Designing a nanobody against ferrous iron transport protein A

The target is ferrous iron transport protein A from Anaerospora: MDDVMPLTLLKRGDKAIVASLEPLTAAHFSKLSAFGILPDVLVCVVQSSPAVILQIDYTKVALDRRIAQGIMVVKLRK

The starting nanobody, numbered sequentially like the target, is: QVQLVESGGGLVQAEGSLRLSCLVSGDVLSSYILGWYRQAPGKQREFVARIYNSGSANYADSVRGRFTISKDNSKKTLYLQMGSLQPEDTAVYYCRLRDENIYWGQGTQVTVSS

Predicted starting complex, target first:
């Protein structure tokens, strides 16, 4: 559990692997999966506040912080 | 340069056990996820188990309770302890390291006979 943390704890420039979306509703899971936010996907934090903006390959996705709190990740060290 | 070398595969009777090993070498970053995947003939490669740096682990439903993933950081080795093996577990088992990139081993064959 200590490796795995909410996405909202990451800062600009951090990279992480998505671990789990279990805290989210089915509707939020469906939307996130359509944007490519799924377990094992690499994300890079472009912005952490006021909204969370992620880079996934060539796509940027903006997320409400409440939704982002439900995305559990493993932070990669540089 | 990350290299993964699996070993420990072989032929085993149903209900038997095997322990797979994966030696991790090269310039590995401090944060990564290790795992085991398998591929049976005519099927797609499927997730078996993964382990995080904390030691917490996830398992595919088909192996939960029968397989145990573990690692020994001092030996740079990932393990898969497989118990209660069934013919359906027959596959090539692959070690995988995930960081910004994905690295695969060459695979080790496990054959479970009835």
């Amino acid at each position: 559990m200590d490796d795995v943390m909410p996405l909202t704890l990451l800062k600009r420039g951090d990279k992480a692997i998505v671990a789990s979306l279990e805290p989210l509703t089915a509707a939020h899971f469906s939307k996130l999966s359509a944007f490519g936010i799924l377990p094992d996907v690499l994300v890079c934090v472009v912005q952490s506040s006021p909204a969370v903006i992620l880079q996934i390959d060539y796509t940027k996705v903006a997320l409400d912080r409440r939704i982002a709190q439900g995305i559990m990740v493993v932070k990669l060290r540089k | 340069q990350v290299q993964l070398v699996e070993s420990g595969g072989g032929l085993v009777q149903a209900e038997g056990s095997l322990r797979l090993s994966c030696l991790v070498s090269g310039d590995v970053l401090s944060s990564y996820i290790l795992g085991w995947y398998r591929q049976a003939p005519g099927k797609q490669r499927e997730f078996v188990a993964r382990i995080y740096n904390s030691g917490s682990a996830n398992y595919a439903d088909s192996v939960r309770g029968r397989f145990t993933i573990s690692k020994d950081n001092s030996k740079k080795t990932l393990y898969l302890q497989m118990g209660s093996l069934q013919p359906e577990d027959t596959a090539v088992y692959y070690c995988r390291l995930r960081d910004e990139n994905i690295y695969w081993g060459q695979g080790t064959q496990v054959t479970v006979s009835s």

All structures here are computer models, and every effect on binding is predicted from them rather than measured.

1. The starting nanobody is the first reference, the design to beat. What does S30I+S31E+S54N do, given that in CDR1 S30 grazes target R77 and S31 rests on target L76, while S54 in CDR2 makes a backbone hydrogen bond with target D3? Prediction: The design comes out behind and is dropped. N54 adds a hydrogen bond to target D2, and E31 forms a salt bridge with target R77. However, E31 also lies near the negative target D3, and repulsion may offset these additions.

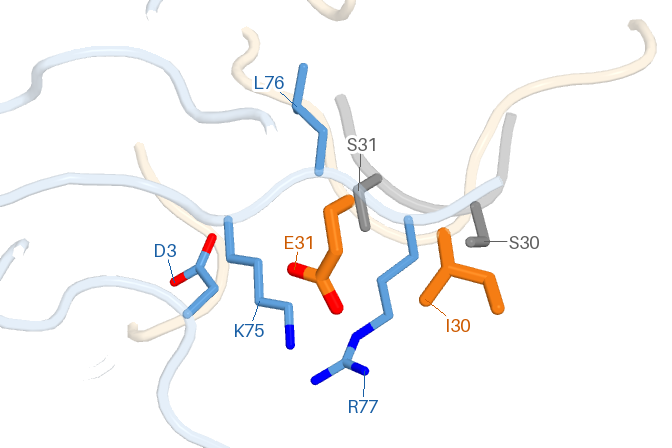
S31E and S30I near target D3, L76 and R77, with old side chains gray, new ones orange and target residues blue, as in all close-ups. Here and below, any dashes link polar atoms that lie close in one sampled model; only those that persist from model to model count as bonds in the text.

2. How about S54G+R96K+D99N, where S54 bonds to target D3 and, in CDR3, R96 pairs with target D40 and D99 brushes target I17 and L76? Prediction: The set is tolerated, without displacing the reference. The backbone bond needs no serine side chain, and lysine preserves the salt bridge, which may explain why little changes.

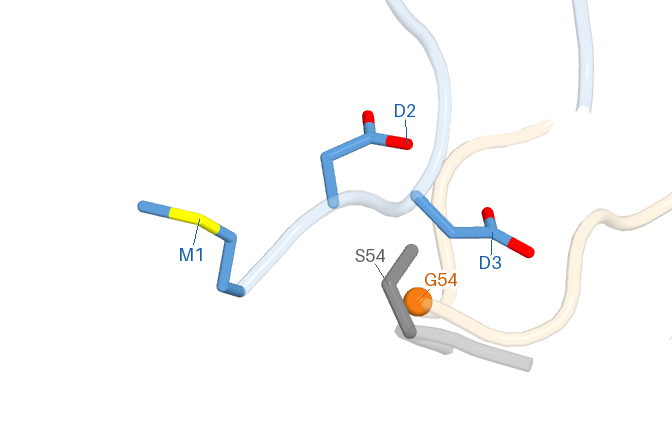
S54G beside target M1, D2 and D3.

3. Y52 in CDR2 lies against target A19 and V74, and D99 skims target I17 and L76. What follows from Y52F+D99G? Prediction: Affinity is about level, so the reference stays. F52 keeps both hydrophobic contacts and adds target V4, with no evident net benefit alongside G99.

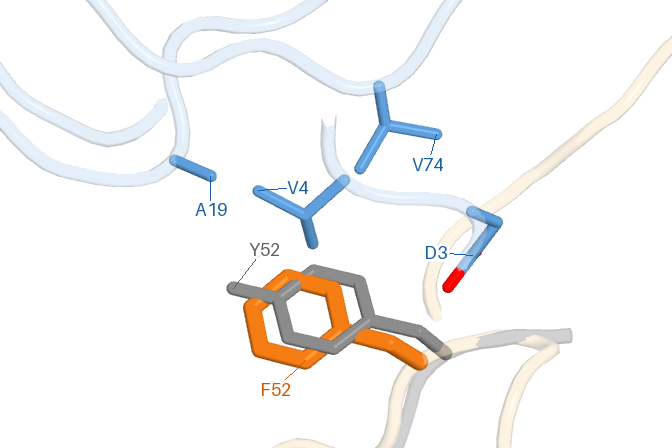
Y52F among target V4, A19 and V74.

4. What if Y52F+R96K alters both the ring on target A19 and V74 and the charge paired with target D40? Prediction: This design comes out ahead and becomes the reference. F52 again reaches target V4, K96 holds the salt bridge, and binder R98 now leans on target D40. Phenylalanine plausibly suits this nonpolar patch, but both substitutions have appeared in neutral designs, so neither earns the credit alone.

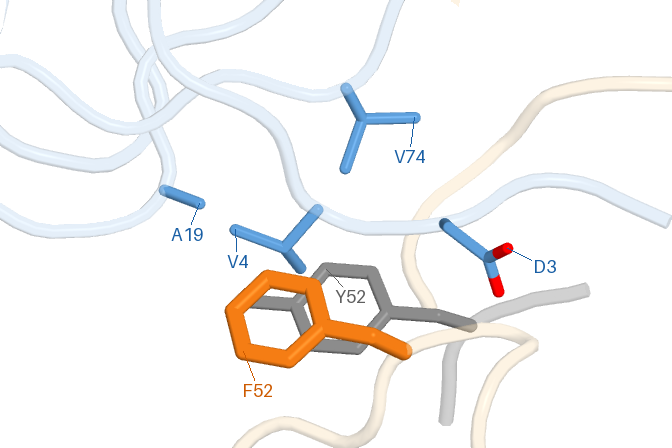
Y52F with target D3, V4, A19 and V74.

5. L29 is at the fringe near target R77, I33 in CDR1 sits on target I17 and V74, and S54 now only brushes target D2 and D3. How does L29D+I33V+S54G fare? Prediction: Affinity increases, and all three are carried forward. V33 retains both hydrophobic partners. Binder R50 gains a salt bridge to target D40 as binder R98 loses its own and settles against target L42, and binder N53 adds a hydrogen bond to target D3. Smaller side chains may let the loops seat differently.

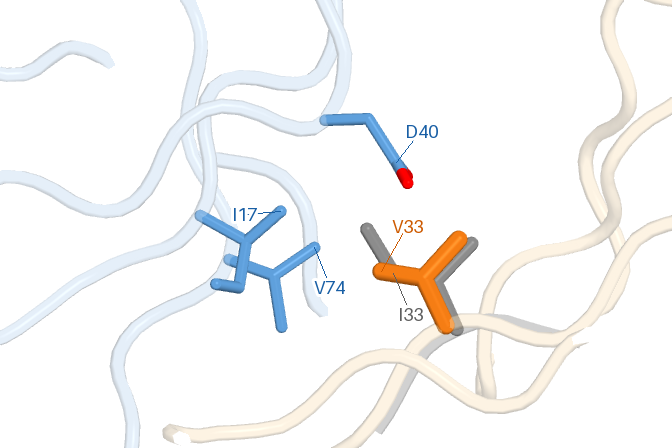
I33V next to target I17, D40 and V74.

6. What comes of S30D+E100P, when S30 hardly meets target R77 and E100 in CDR3 forms a salt bridge with target K15? Prediction: A large loss, and the design is discarded. The model finds no reliable binding arrangement. Proline cannot pair with lysine and restricts the backbone, making it the likelier cause, though D30 may contribute.

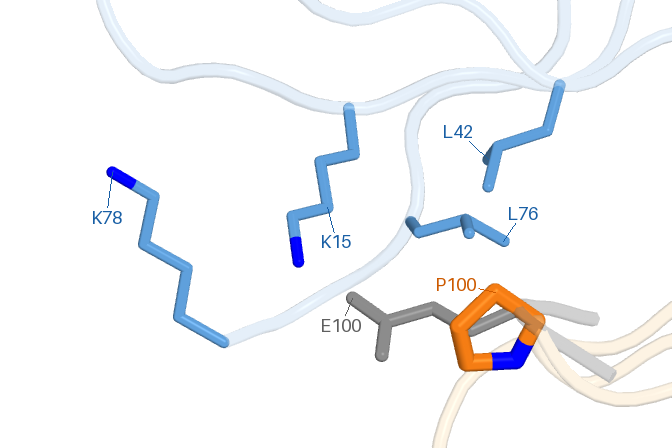
E100P near target K15, L42 and L76.

7. F52 covers target V4, A19 and V74, S56 in CDR2 hydrogen-bonds to target D2, and E100 pairs with target K15. Where does F52A+S56D+E100G lead? Prediction: It falls far behind the reference, with no convincing complex. Each change has a plausible cost: alanine leaves the hydrophobic patch uncovered, aspartate faces another acid, and glycine gives up a salt bridge.

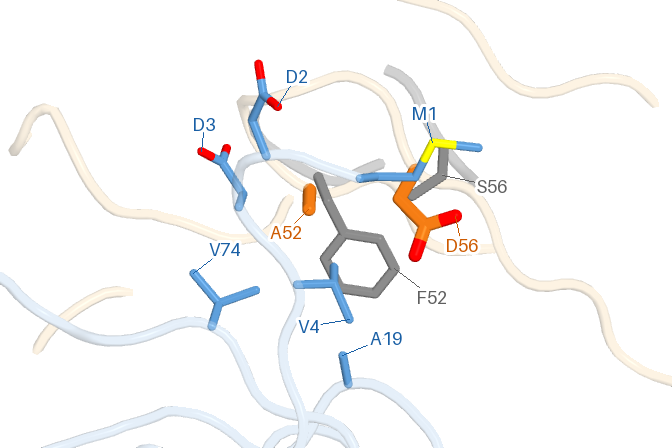
F52A and S56D near target D2, V4, A19 and V74.

8. What is the effect of F52R+N53H+S56D, with F52 on the hydrophobic patch, N53 hydrogen-bonded to target D3 and S56 to target D2? Prediction: The set is very damaging and is not kept. Its placement on the target is uncertain, so the reasons are guesses: arginine brings charge to a nonpolar surface, histidine may not reproduce asparagine's bonds, and D56 again risks repulsion.

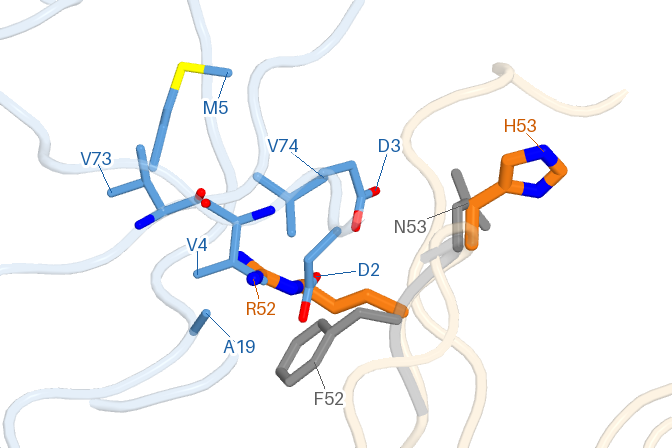
F52R and N53H, overlaid on the reference's pose, near target D3, V4, A19 and V74.

9. S31 touches target L76 and hydrogen-bonds to the backbone of target K75, N53 bonds to target D3, and N58 in CDR2 grazes target A19. What happens with S31R+N53Y+N58D? Prediction: Affinity decreases sharply, and the reference stands. R31 and Y53 lie against target R77 and D3 respectively, without the earlier hydrogen bonds. Binder V33, R50 and F52 lose target V74, D40 and V4 respectively, suggesting that the bulkier residues shift the interface.

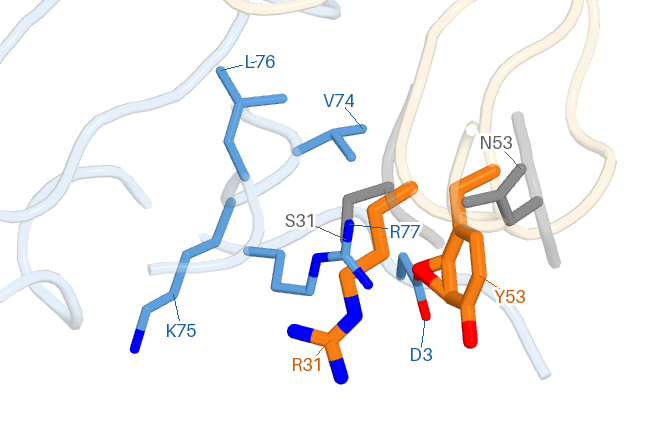
S31R and N53Y beside target D3, K75, L76 and R77.

10. How does S31A+F52Y+G54S compare, given S31 at target K75 and L76, F52 on the hydrophobic patch and G54 loosely beside target M1 to D3? Prediction: It is expected to hurt considerably and is set aside. Y52 keeps the packing and even bonds to the backbone of target A19, but A31 and S54 have no lasting contacts. Binder V33 loses target V74, R50 its salt bridge and N53 one hydrogen bond. Since Y52 and S54 both occur in the starting nanobody, the missing S31 hydroxyl is a reasonable, unproven suspect.

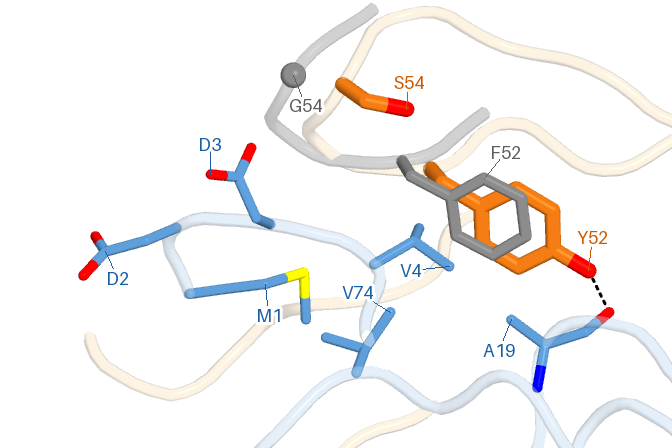
F52Y and G54S with target D3, V4, A19 and V74.

11. V33 meets target I17 and V74, R50 in CDR2 pairs with target D40, and S56 bonds to target D2. What does V33L+R50N+S56D bring? Prediction: A steep loss with no dependable pose, so nothing is retained. Asparagine cannot form the salt bridge, and leucine may fit less well than valine. Every design with D56 has done this badly, though always with other substitutions present.

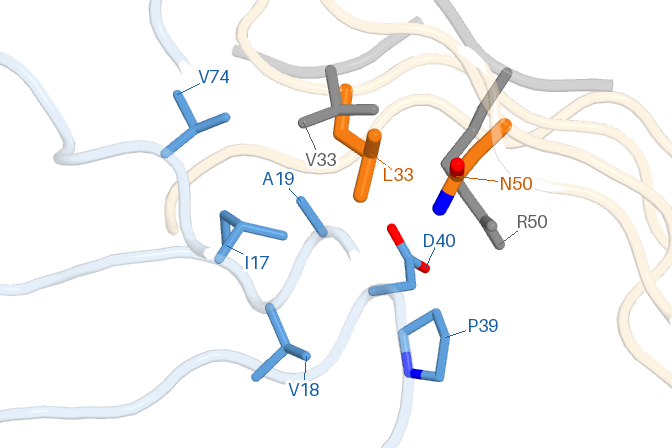
V33L and R50N near target I17, D40 and V74.

12. What about S31M+R98M, where S31 engages target K75 and L76, and R98 in CDR3 lies across target I17, D40 and L42 while bonding to the D40 backbone? Prediction: The pair is highly damaging and is dropped. No credible complex emerges. Methionine offers a long nonpolar chain, but probably cannot stand in for either side chain's hydrogen bond.

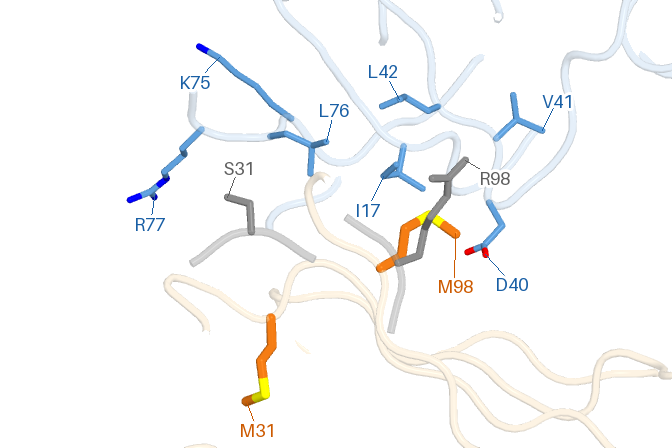
R98M and S31M, overlaid on the reference's pose, near target I17, D40, K75 and L76.

13. Y32 in CDR1 has no stable target contact, N58 grazes target A19, and D99 brushes target I17 and L76. What results from Y32N+N58G+D99N? Prediction: A gain, and this design becomes the reference. N32 just reaches target V74, G58 makes no steady contact, and N99 sits much as aspartate did. These contacts do not explain the improvement.

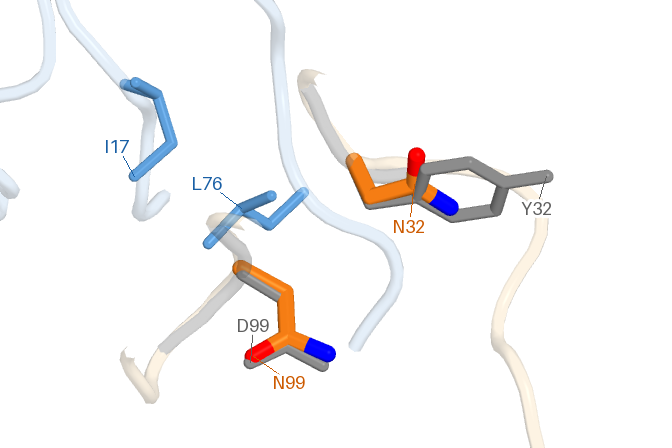
D99N and Y32N, with target I17 and L76.

14. R98 rests on target I17 and D40 and bonds to the D40 backbone, while N99 lightly touches target I17 and L76. How does R98Y+N99I do? Prediction: Affinity decreases greatly, and the reference is unchanged. The binding arrangement is unresolved, as it was with M98. Arginine's reach and hydrogen-bond donors may be hard to replace, although neither design changes it alone.

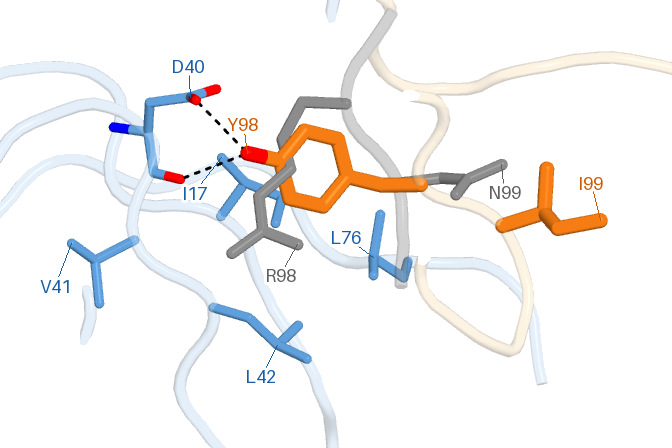
R98Y and N99I near target I17, D40 and L76.

15. What follows from V33I+N53S+G54L, when V33 contacts target I17 and V74, N53 bonds to target D3, and G54 shares a backbone hydrogen bond with target M1? Prediction: The design comes out well behind and is rejected. S53 preserves the hydrogen bonds but not the packing, L54 presses on target D2 and D3 without the M1 bond, and I33 misses target V74. The salt bridge to target D40 passes from binder R50 to R98. Leucine may crowd the target's N-terminus.

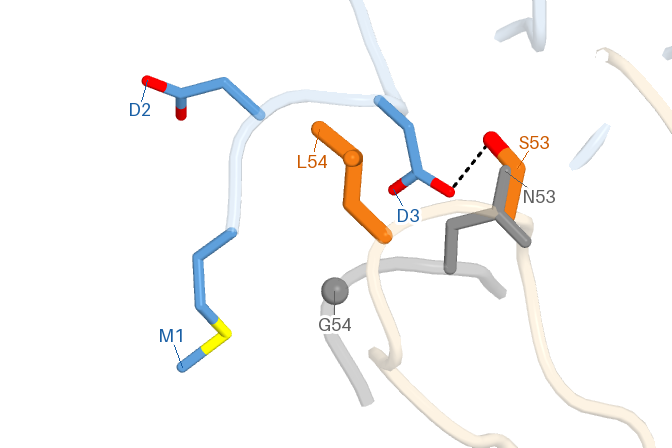
G54L and N53S beside target M1, D2 and D3.

16. With R50 paired to target D40 and N99 skimming target I17 and L76, what does R50Y+N99G do? Prediction: It is expected to hurt badly, yields no trustworthy pose and is not adopted. G99 was tolerated in design 3, which points toward Y50 and the missing charge pair.

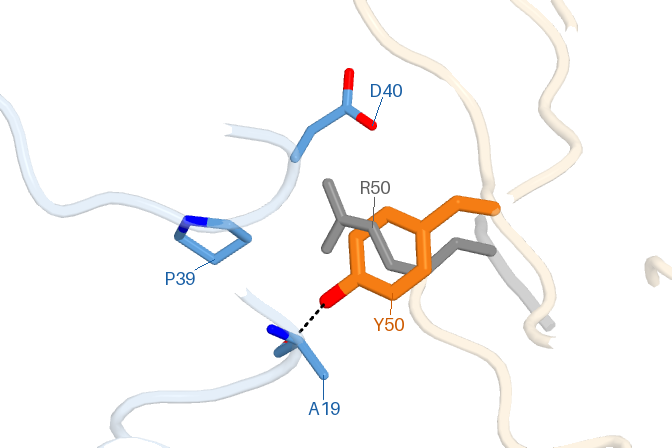
R50Y near target A19, P39 and D40.

17. What does R50K+N53K make of R50's salt bridge to target D40 and N53's hydrogen bonds to target D3? Prediction: A large loss, leaving the reference in place. K50 bonds to the backbone of target A19 instead, while binder R98 takes up the salt bridge. K53 keeps the backbone bond to target D3 but approaches the positive target R77, and binder V33 loses target V74. Positive charge alone seems insufficient at position 50, and may be repelled at 53.

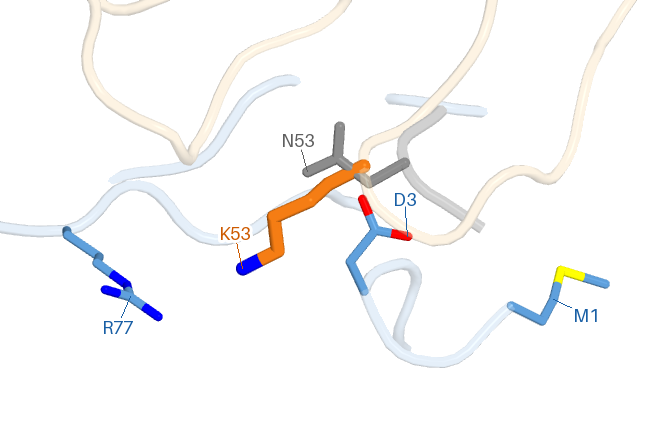
N53K with target M1, D3 and R77.

The best design overall is design 13, which accumulates L29D+Y32N+I33V+Y52F+S54G+N58G+R96K+D99N. Its modelled interface is confident, and it comes out far ahead of the start in the prediction.

Its sequence is: QVQLVESGGGLVQAEGSLRLSCLVSGDVDSSNVLGWYRQAPGKQREFVARIFNGGSAGYADSVRGRFTISKDNSKKTLYLQMGSLQPEDTAVYYCKLRNENIYWGQGTQVTVSS

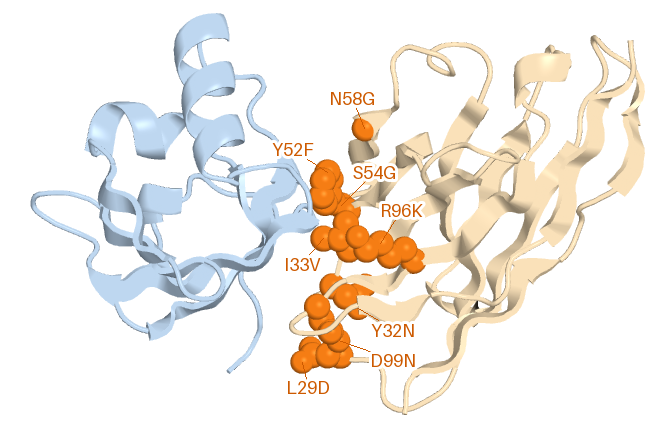
The final complex, with the target pale blue, the nanobody pale orange and the side chains that differ from the start as orange spheres.

For this target, the predictions favor a hydrophobic center bordered by matched polar groups. Compact binder V33 and aromatic F52 cover the patch formed by target V4, I17, A19 and V74. Target D40 takes salt bridges from binder R50 and K96 and hydrogen bonds from framework Y37 and, through its backbone, R98. Target K15 pairs with the acidic binder E100. At the edges, small neutral residues are favored: binder N53, G54 and S56 bond to target D3, M1 and D2 respectively, while S30 and S31 engage target L76 and R77.

Because the substitutions come in groups, the cautions are inferences. The predictions disfavor replacing binder R50, R98 or E100, putting a tiny or charged residue at 52, adding bulk at 31, 53 or 54, and placing acids near target D2 and D3 or a lysine near target R77.